The target was a plasmid stabilization protein from Methanomicrobiales.

Target sequence: MTYTLFWTRRSEKDLAKLSADQADRIVTKIESIADDPHRTAEPCEGYPWYHQRVGKYRAVLTIDDTDLKIWVLKVGLRKNVYDR

Starting nanobody, numbered sequentially along the chain: EVQLVESGGRLVRTGGSLRLSCAASGYLSENYAIGWFRQAPGKEREVVAAIYIGIPFTWYADSVKGRFTISRDNAKNTVYLQMNSLKPEDTAVYYCARANFDNDSFDPSKYFDYWGQGTQVTVSS

Modelled complex:
Amino acid sequence: MTYTLFWTRRSEKDLAKLSADQADRIVTKIESIADDPHRTAEPCEGYPWYHQRVGKYRAVLTIDDTDLKIWVLKVGLRKNVYDR
Amino acid sequence: EVQLVESGGRLVRTGGSLRLSCAASGYLSENYAIGWFRQAPGKEREVVAAIYIGIPFTWYADSVKGRFTISRDNAKNTVYLQMNSLKPEDTAVYYCARANFDNDSFDPSKYFDYWGQGTQVTVSS
Repeated sequence: MTYTLFWTRRSEKDLAKLSADQADRIVTKIESIADDPHRTAEPCEGYPWYHQRVGKYRAVLTIDDTDLKIWVLKVGLRKNVYDR
Repeated sequence: EVQLVESGGRLVRTGGSLRLSCAASGYLSENYAIGWFRQAPGKEREVVAAIYIGIPFTWYADSVKGRFTISRDNAKNTVYLQMNSLKPEDTAVYYCARANFDNDSFDPSKYFDYWGQGTQVTVSS
């Protein structure tokens, strides 16, 4: 089953700040997880969110298993090693 | 600036129902969510439900799925938690909190920037 991918206004603004090449790499990676997002996205234990790593960048996601939707809430550089 | 005020907690019997309210006094951006948390004596605070402001997504912890329903009244700027089929294990102080994604952190605990004072729910046998 394939999840449908959606981007919030915040996450679109995050991508717009990046070079076209880097934004494309992030979008391509997140599109690649849509067939099985639970295999690669890392759950935030005790919270309703997931993280997906893309090189030095990280995306915060929701995963709706009922409607098969993924919402990308934000994208940014991982600046703190403790924010794994 | 936002203030969140919970209300509606009280003593109810097992199997009973209760509706909690979380009234917000400030703007809720589309990049925000409201979460309901609970903390029982001797336990860590846990998220039980969340409703997103700008996307059509609600979330429930497995322990409350099918029993609790989160909803929103935009005109009153209020989020509700309808709790049905209450169990003694649901006894806790219930908090609402705003999740804010307009920051640079990827630490989930830092997304919650405003918290209510809490409302006690006690479920007796």

All structures and mutation effects here were inferred from computer predictions of the interface, not measured.

## Mutant 1: P56L + F106S

In the starting nanobody, the initial reference, P56 in CDR2 rested on target W71, and F106 in CDR3 lay across target H51, R58, V60, K74 and G76. Under P56L + F106S, predicted binding was essentially unaffected, and neither mutation was kept.

L56 found no consistent partner, and S106 only grazed target R58, L77 and K79. Either the lost packing was worth little, or new contacts from binder V47 and A50 around target P48 made up for it.

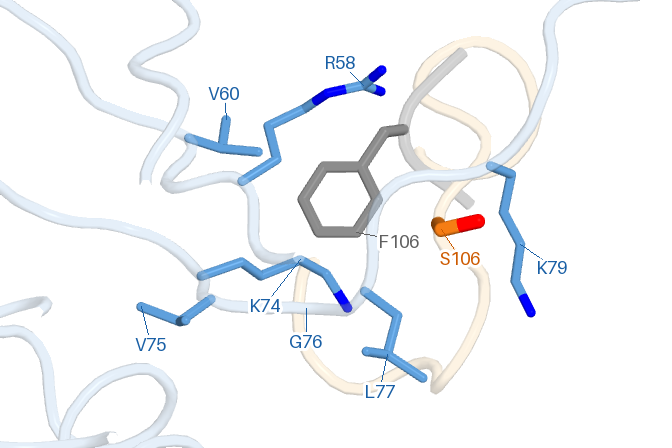
F106S near target R58, V60, K74 and G76, with the old side chain in gray, the new one in orange and target residues in blue. Only one of the repeated predictions is pictured each time, with dashes for its possible hydrogen bonds; the text follows the consensus of the predictions, so the two can differ.

## Mutant 2: Y52R + S109R

Binder Y52 in CDR2 hydrogen-bonded to target W49 and sat against T62 and L73, while binder S109 in CDR3 just brushed target Y47. Incorporating both arginines was predicted to reduce affinity sharply, so they were discarded.

The nanobody could not be placed reliably, leaving no new contacts to interpret. A charge on the largely nonpolar patch under position 52 is a plausible cause, though this pair could not separate the two mutations.

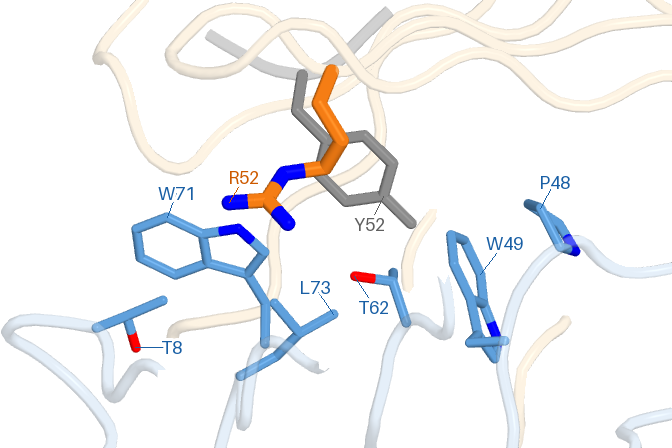
Y52R with target P48, W49, T62 and L73.

## Mutant 3: W59F + N103P

W59 in CDR2 leaned on target P48. N103 in CDR3 made backbone hydrogen bonds to target R10 and K74, plus a side-chain bond to K74. With W59F + N103P, the modelled interaction was about as favourable as before, and the reference stayed.

F59 still covered target P48, P103 kept the backbone bond to target K74, and binder D104 gained a salt bridge to target K79. The smaller ring apparently sufficed, and the asparagine side chain looked dispensable.

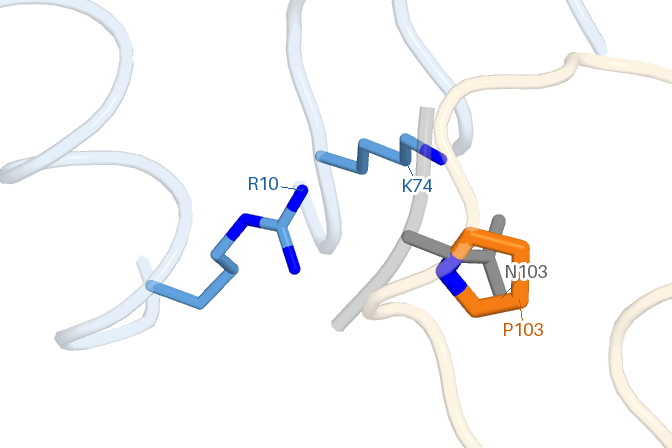
N103P beside target R10 and K74.

## Mutant 4: E30S + F57N

E30 in CDR1 lay against target R9 and formed a salt bridge with it, while F57 in CDR2 covered the target strand at T62, I63 and D64. The computed effect of E30S + F57N was weaker binding than the reference, and the pair was dropped.

S30 hardly reached target R9. N57 hydrogen-bonded to target T62 and touched W71. Losing the salt bridge, the aromatic cover or both could explain the decline.

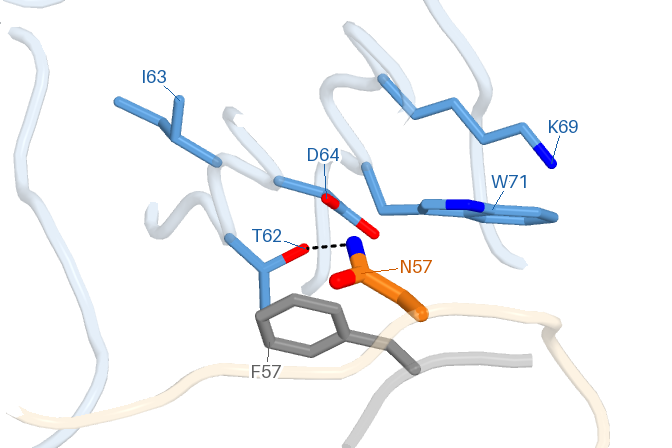
F57N among target T62, I63, D64 and W71.

## Mutant 5: N103E

This mutation put an acid in place of binder N103, the hydrogen-bonding partner of target R10 and K74. Under N103E, predicted binding hardly moved, so asparagine stayed.

E103 retained only the backbone bond to target K74 and formed no salt bridge, despite the basic neighbours. As with proline, this suggested that the main chain mattered more here than the amide.

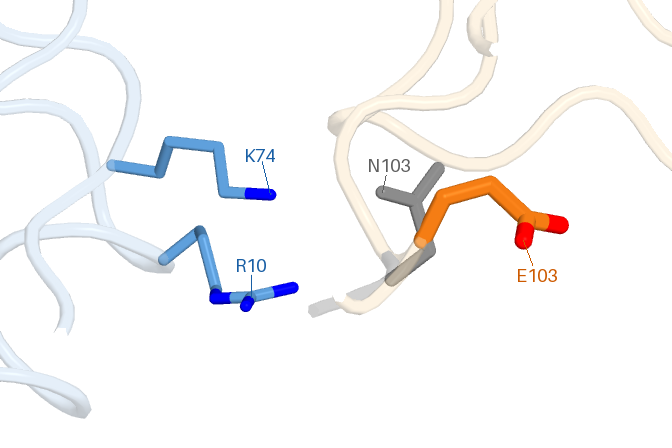
N103E alongside target R10 and K74.

## Mutant 6: E30D

Binder E30, which both packed and paired with target R9, was shortened by one methylene. Incorporating E30D was not expected to alter affinity appreciably, and it was not retained.

D30 lost the packing but preserved the salt bridge. Side-chain length therefore seemed unimportant while a carboxylate could still reach the arginine.

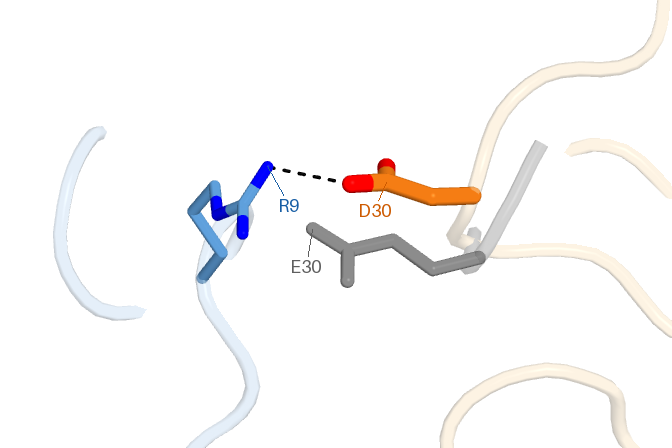
E30D facing target R9.

## Mutant 7: F57K

Binder F57, the ring over target T62, I63 and D64, became lysine. Under this variant, the modelled interaction was disfavoured, and phenylalanine stayed.

K57 lay along target T62 and D64, but lost I63 and made no salt bridge with D64. New hydrogen bonds from binder residues 105 to 107 to target D83 did not compensate. A flat ring probably covers this strand better than a flexible, charged chain, even with an acid nearby.

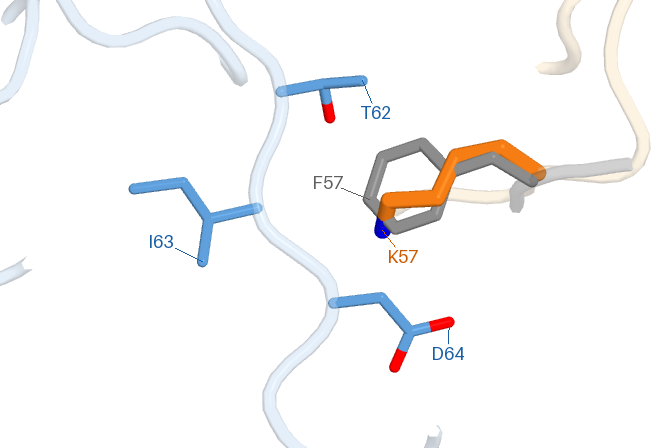
F57K over target T62, I63 and D64.

## Mutant 8: F106Y

A hydroxyl was added to binder F106, which spanned target H51, R58, V60, K74 and G76. What F106Y did to predicted binding was essentially nothing, and the reference was unchanged.

Y106 kept most of the packing and hydrogen-bonded to the target backbone at V75 and G76. Such bonds replace ones to water, which may be why they brought no net gain.

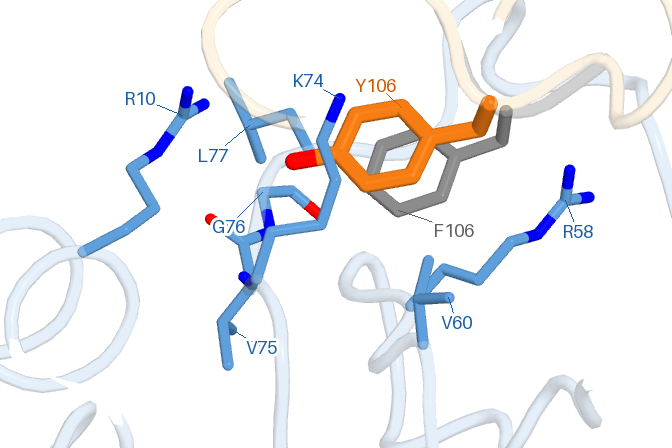
F106Y against target R58, V60, K74, V75 and G76.

## Mutant 9: F101K

F101 in CDR3 nestled against target W49, L73 and K74, with a backbone hydrogen bond to R10. Under F101K, computed binding was worse, and the mutation was rejected.

K101 held the backbone bond but none of the packing, and binder P108 also lost contact with target W49. The likely cost was leaving a hydrophobic patch poorly covered.

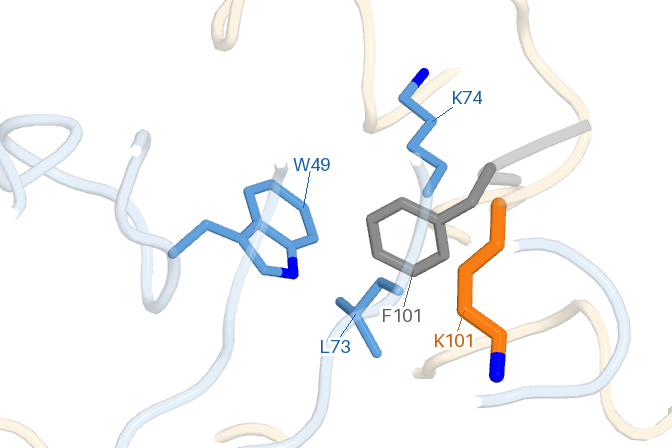
F101K near target W49, L73 and K74.

## Mutant 10: Y52F

Binder Y52, hydrogen-bonded to target W49 and resting on T62 and L73, lost its hydroxyl. Incorporating Y52F was predicted to boost affinity, and this mutant became the reference.

F52 gave up the hydrogen bond and settled against target P48, W49 and T62. This mostly nonpolar site seemed to prefer a plain ring, perhaps because the hydroxyl cost more to bury than its bond repaid.

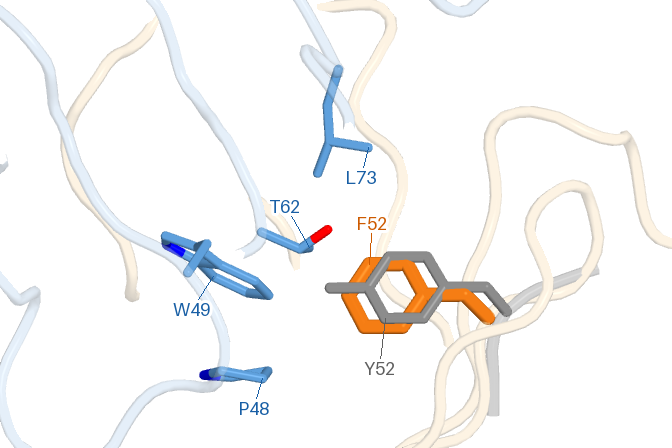
Y52F amid target P48, W49, T62 and L73.

## Mutant 11: W59V + F101W

Binder W59 touched target P48, while binder F101 covered target W49 and L73 and made a backbone bond to R10. With W59V + F101W, the interaction was predicted to be less favourable, and both were dropped.

V59 still reached target P48. W101 spread over target T8, R10, W49 and L73, with its backbone bond now going to K74. Valine may have been too small or tryptophan too bulky, but neither was tested alone.

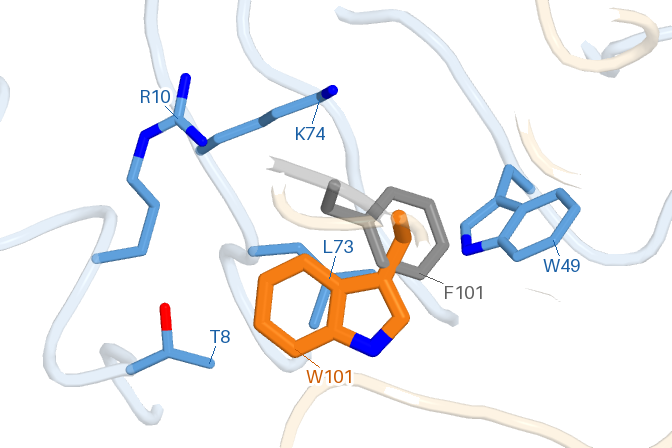
F101W with target T8, R10, W49, L73 and K74.

## Mutant 12: I55R + F57H

In CDR2, I55 sat on target W71, and F57 on target T62, I63 and D64. What I55R + F57H did to modelled binding was reduce it severely, so the reference stood.

R55 remained against target W71, and H57 touched that residue too while hydrogen-bonding to target T62 and D64. However, binder F52 lost target P48, and binder P56 lost target W71. Making both hydrophobic positions polar probably unsettled the loop's packing.

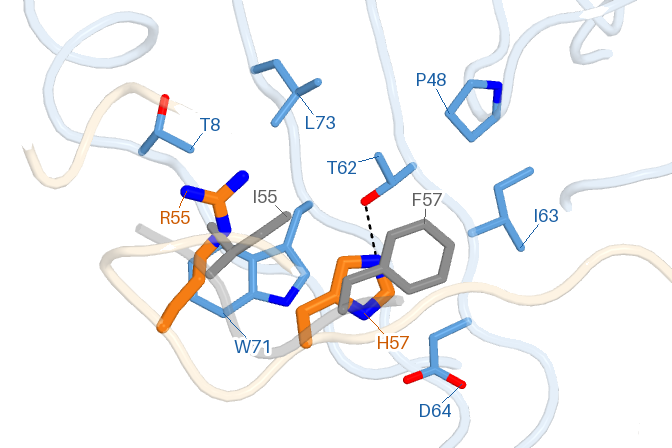
I55R + F57H around target T62, I63, D64 and W71.

## Mutant 13: N103R + S109R

Binder N103 bonded to target K74 through backbone and side chain, and binder S109 only skimmed target Y47. Under N103R + S109R, predicted binding was better, and both joined Y52F in the reference.

R103 kept just the backbone bond, R109 stayed marginal, and binder F52 traded target W49 for L73. These contacts do not explain the gain or show which arginine earned it. Since S109R was tolerated here, Y52R became the likelier culprit in mutant 2.

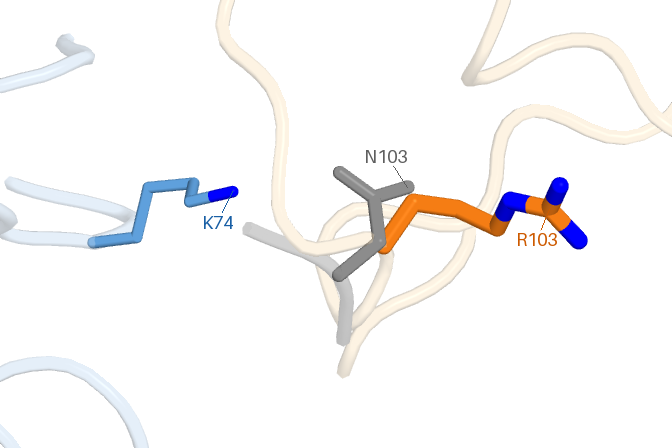
N103R next to target K74.

## Mutant 14: F52T

Binder F52, now in contact with target P48, T62 and L73, became threonine. Incorporating F52T caused a large fall in predicted affinity, and it was discarded.

T52 had no lasting contact with the target, and binder F57 slipped off target I63. Threonine was presumably too short to fill the space the ring had occupied.

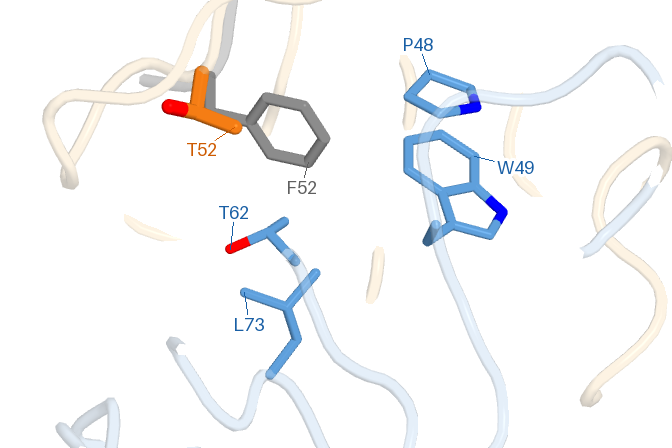
F52T opposite target P48, W49, T62 and L73.

## Mutant 15: F112I

F112 in CDR3 lay against target Y47 and W49. With isoleucine there, the computed interaction was more or less unaffected, and phenylalanine stayed.

I112 kept only target Y47. Binder P108 moved from target Y47 and W49 to H51, while binder F52 and A99 picked up W49. The losses and gains may simply have cancelled.

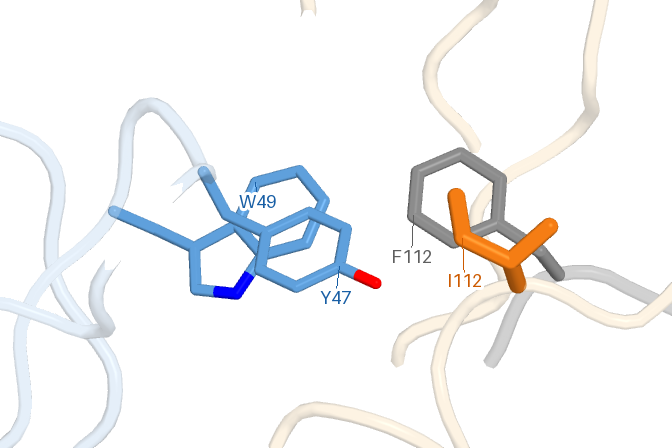
F112I beside target Y47 and W49.

## Mutant 16: Y111L

Y111 in CDR3 rested against target W49. The predicted effect of Y111L was to improve binding over the reference, so it was carried forward.

L111 held the same contact. Binder F52 and A99 also closed onto target W49, and binder F101 onto target K74. The smaller, nonpolar leucine may have let its neighbours fit more snugly around the tryptophan.

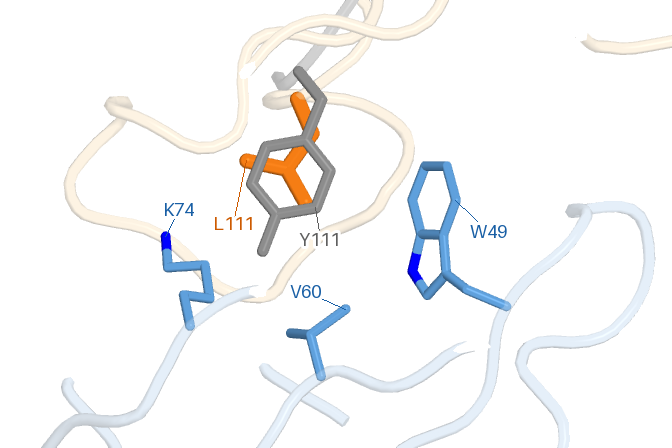
Y111L with target W49, V60 and K74.

## Mutant 17: F106L

Binder F106 now covered target R58, V60, K74 and G76, with a backbone bond to D83. Under F106L, modelled binding was about the same, and the reference was kept.

L106 retained target R58, K74 and G76, while binder V47 gained contacts along target residues 46 to 48. Together with serine and tyrosine, this suggested a permissive position despite its broad footprint.

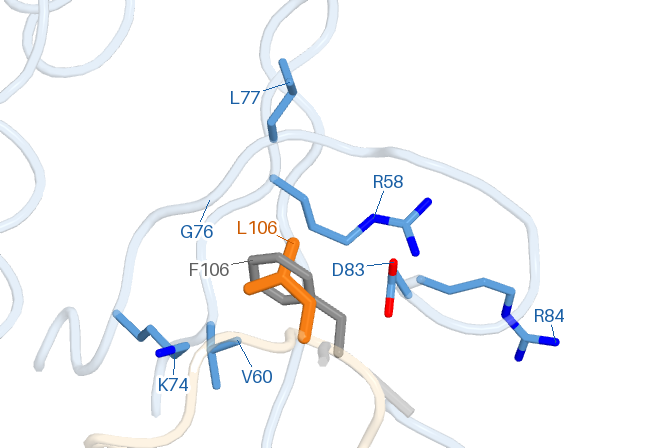
F106L among target R58, V60, K74, G76 and D83.

## Mutant 18: F52D

Binder F52, seated against target P48, W49, T62 and L73, became aspartate. Incorporating F52D was expected to reduce affinity, and it was not adopted.

D52 made only glancing contact with target W49 and L73, and binder F57 again lost target I63. A short, charged side chain probably could not replace the ring's nonpolar surface.

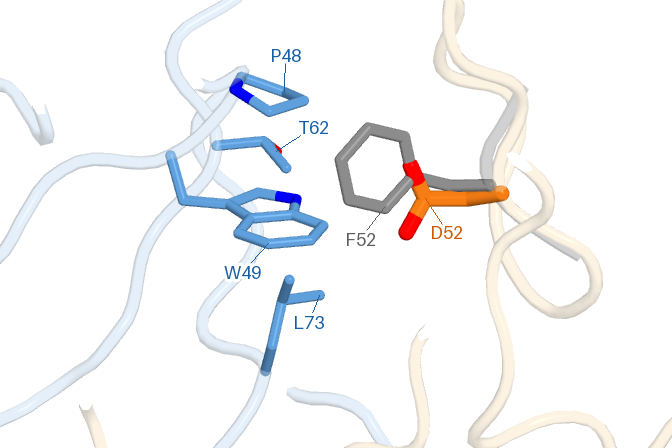
F52D near target P48, W49, T62 and L73.

## The best design and what the predictions favoured

The best design carried Y52F + N103R + S109R + Y111L. Its interface was modelled with confidence, and its predicted binding was far better than the starting nanobody's.

Final sequence: EVQLVESGGRLVRTGGSLRLSCAASGYLSENYAIGWFRQAPGKEREVVAAIFIGIPFTWYADSVKGRFTISRDNAKNTVYLQMNSLKPEDTAVYYCARANFDRDSFDPRKLFDYWGQGTQVTVSS

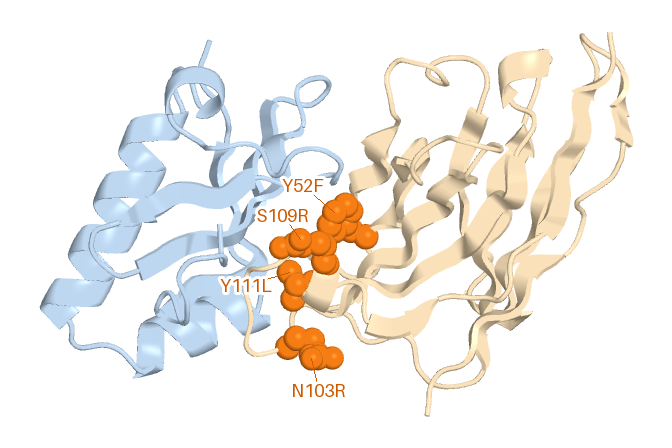
The whole final complex, with the target in pale blue, the binder in pale orange and the mutated side chains as orange spheres.

Above all, the predictions favoured hydrophobic cover for the target's Y47 to W49 loop and the strand surface around T62, W71 and L73. Phenylalanines at binder positions 52, 57 and 101 had the clearest support, and leucine beat tyrosine at 111. Binder I55, W59 and an acid at 30 facing target R9 were reasonable to preserve, although the losses involving them all came from paired mutations.

The arginines at binder 103 and 109 were favoured as a pair, for unclear reasons, and every residue tried at 103 kept its backbone bond to target K74. Binder position 106 accepted varied side chains, and 112 accepted isoleucine. The changes to avoid were small or charged residues at 52 and charged or polar replacements for the rings at 57 and 101. Where mutants traded CDR2's hydrophobic side chains for new hydrogen bonds, predicted binding fell.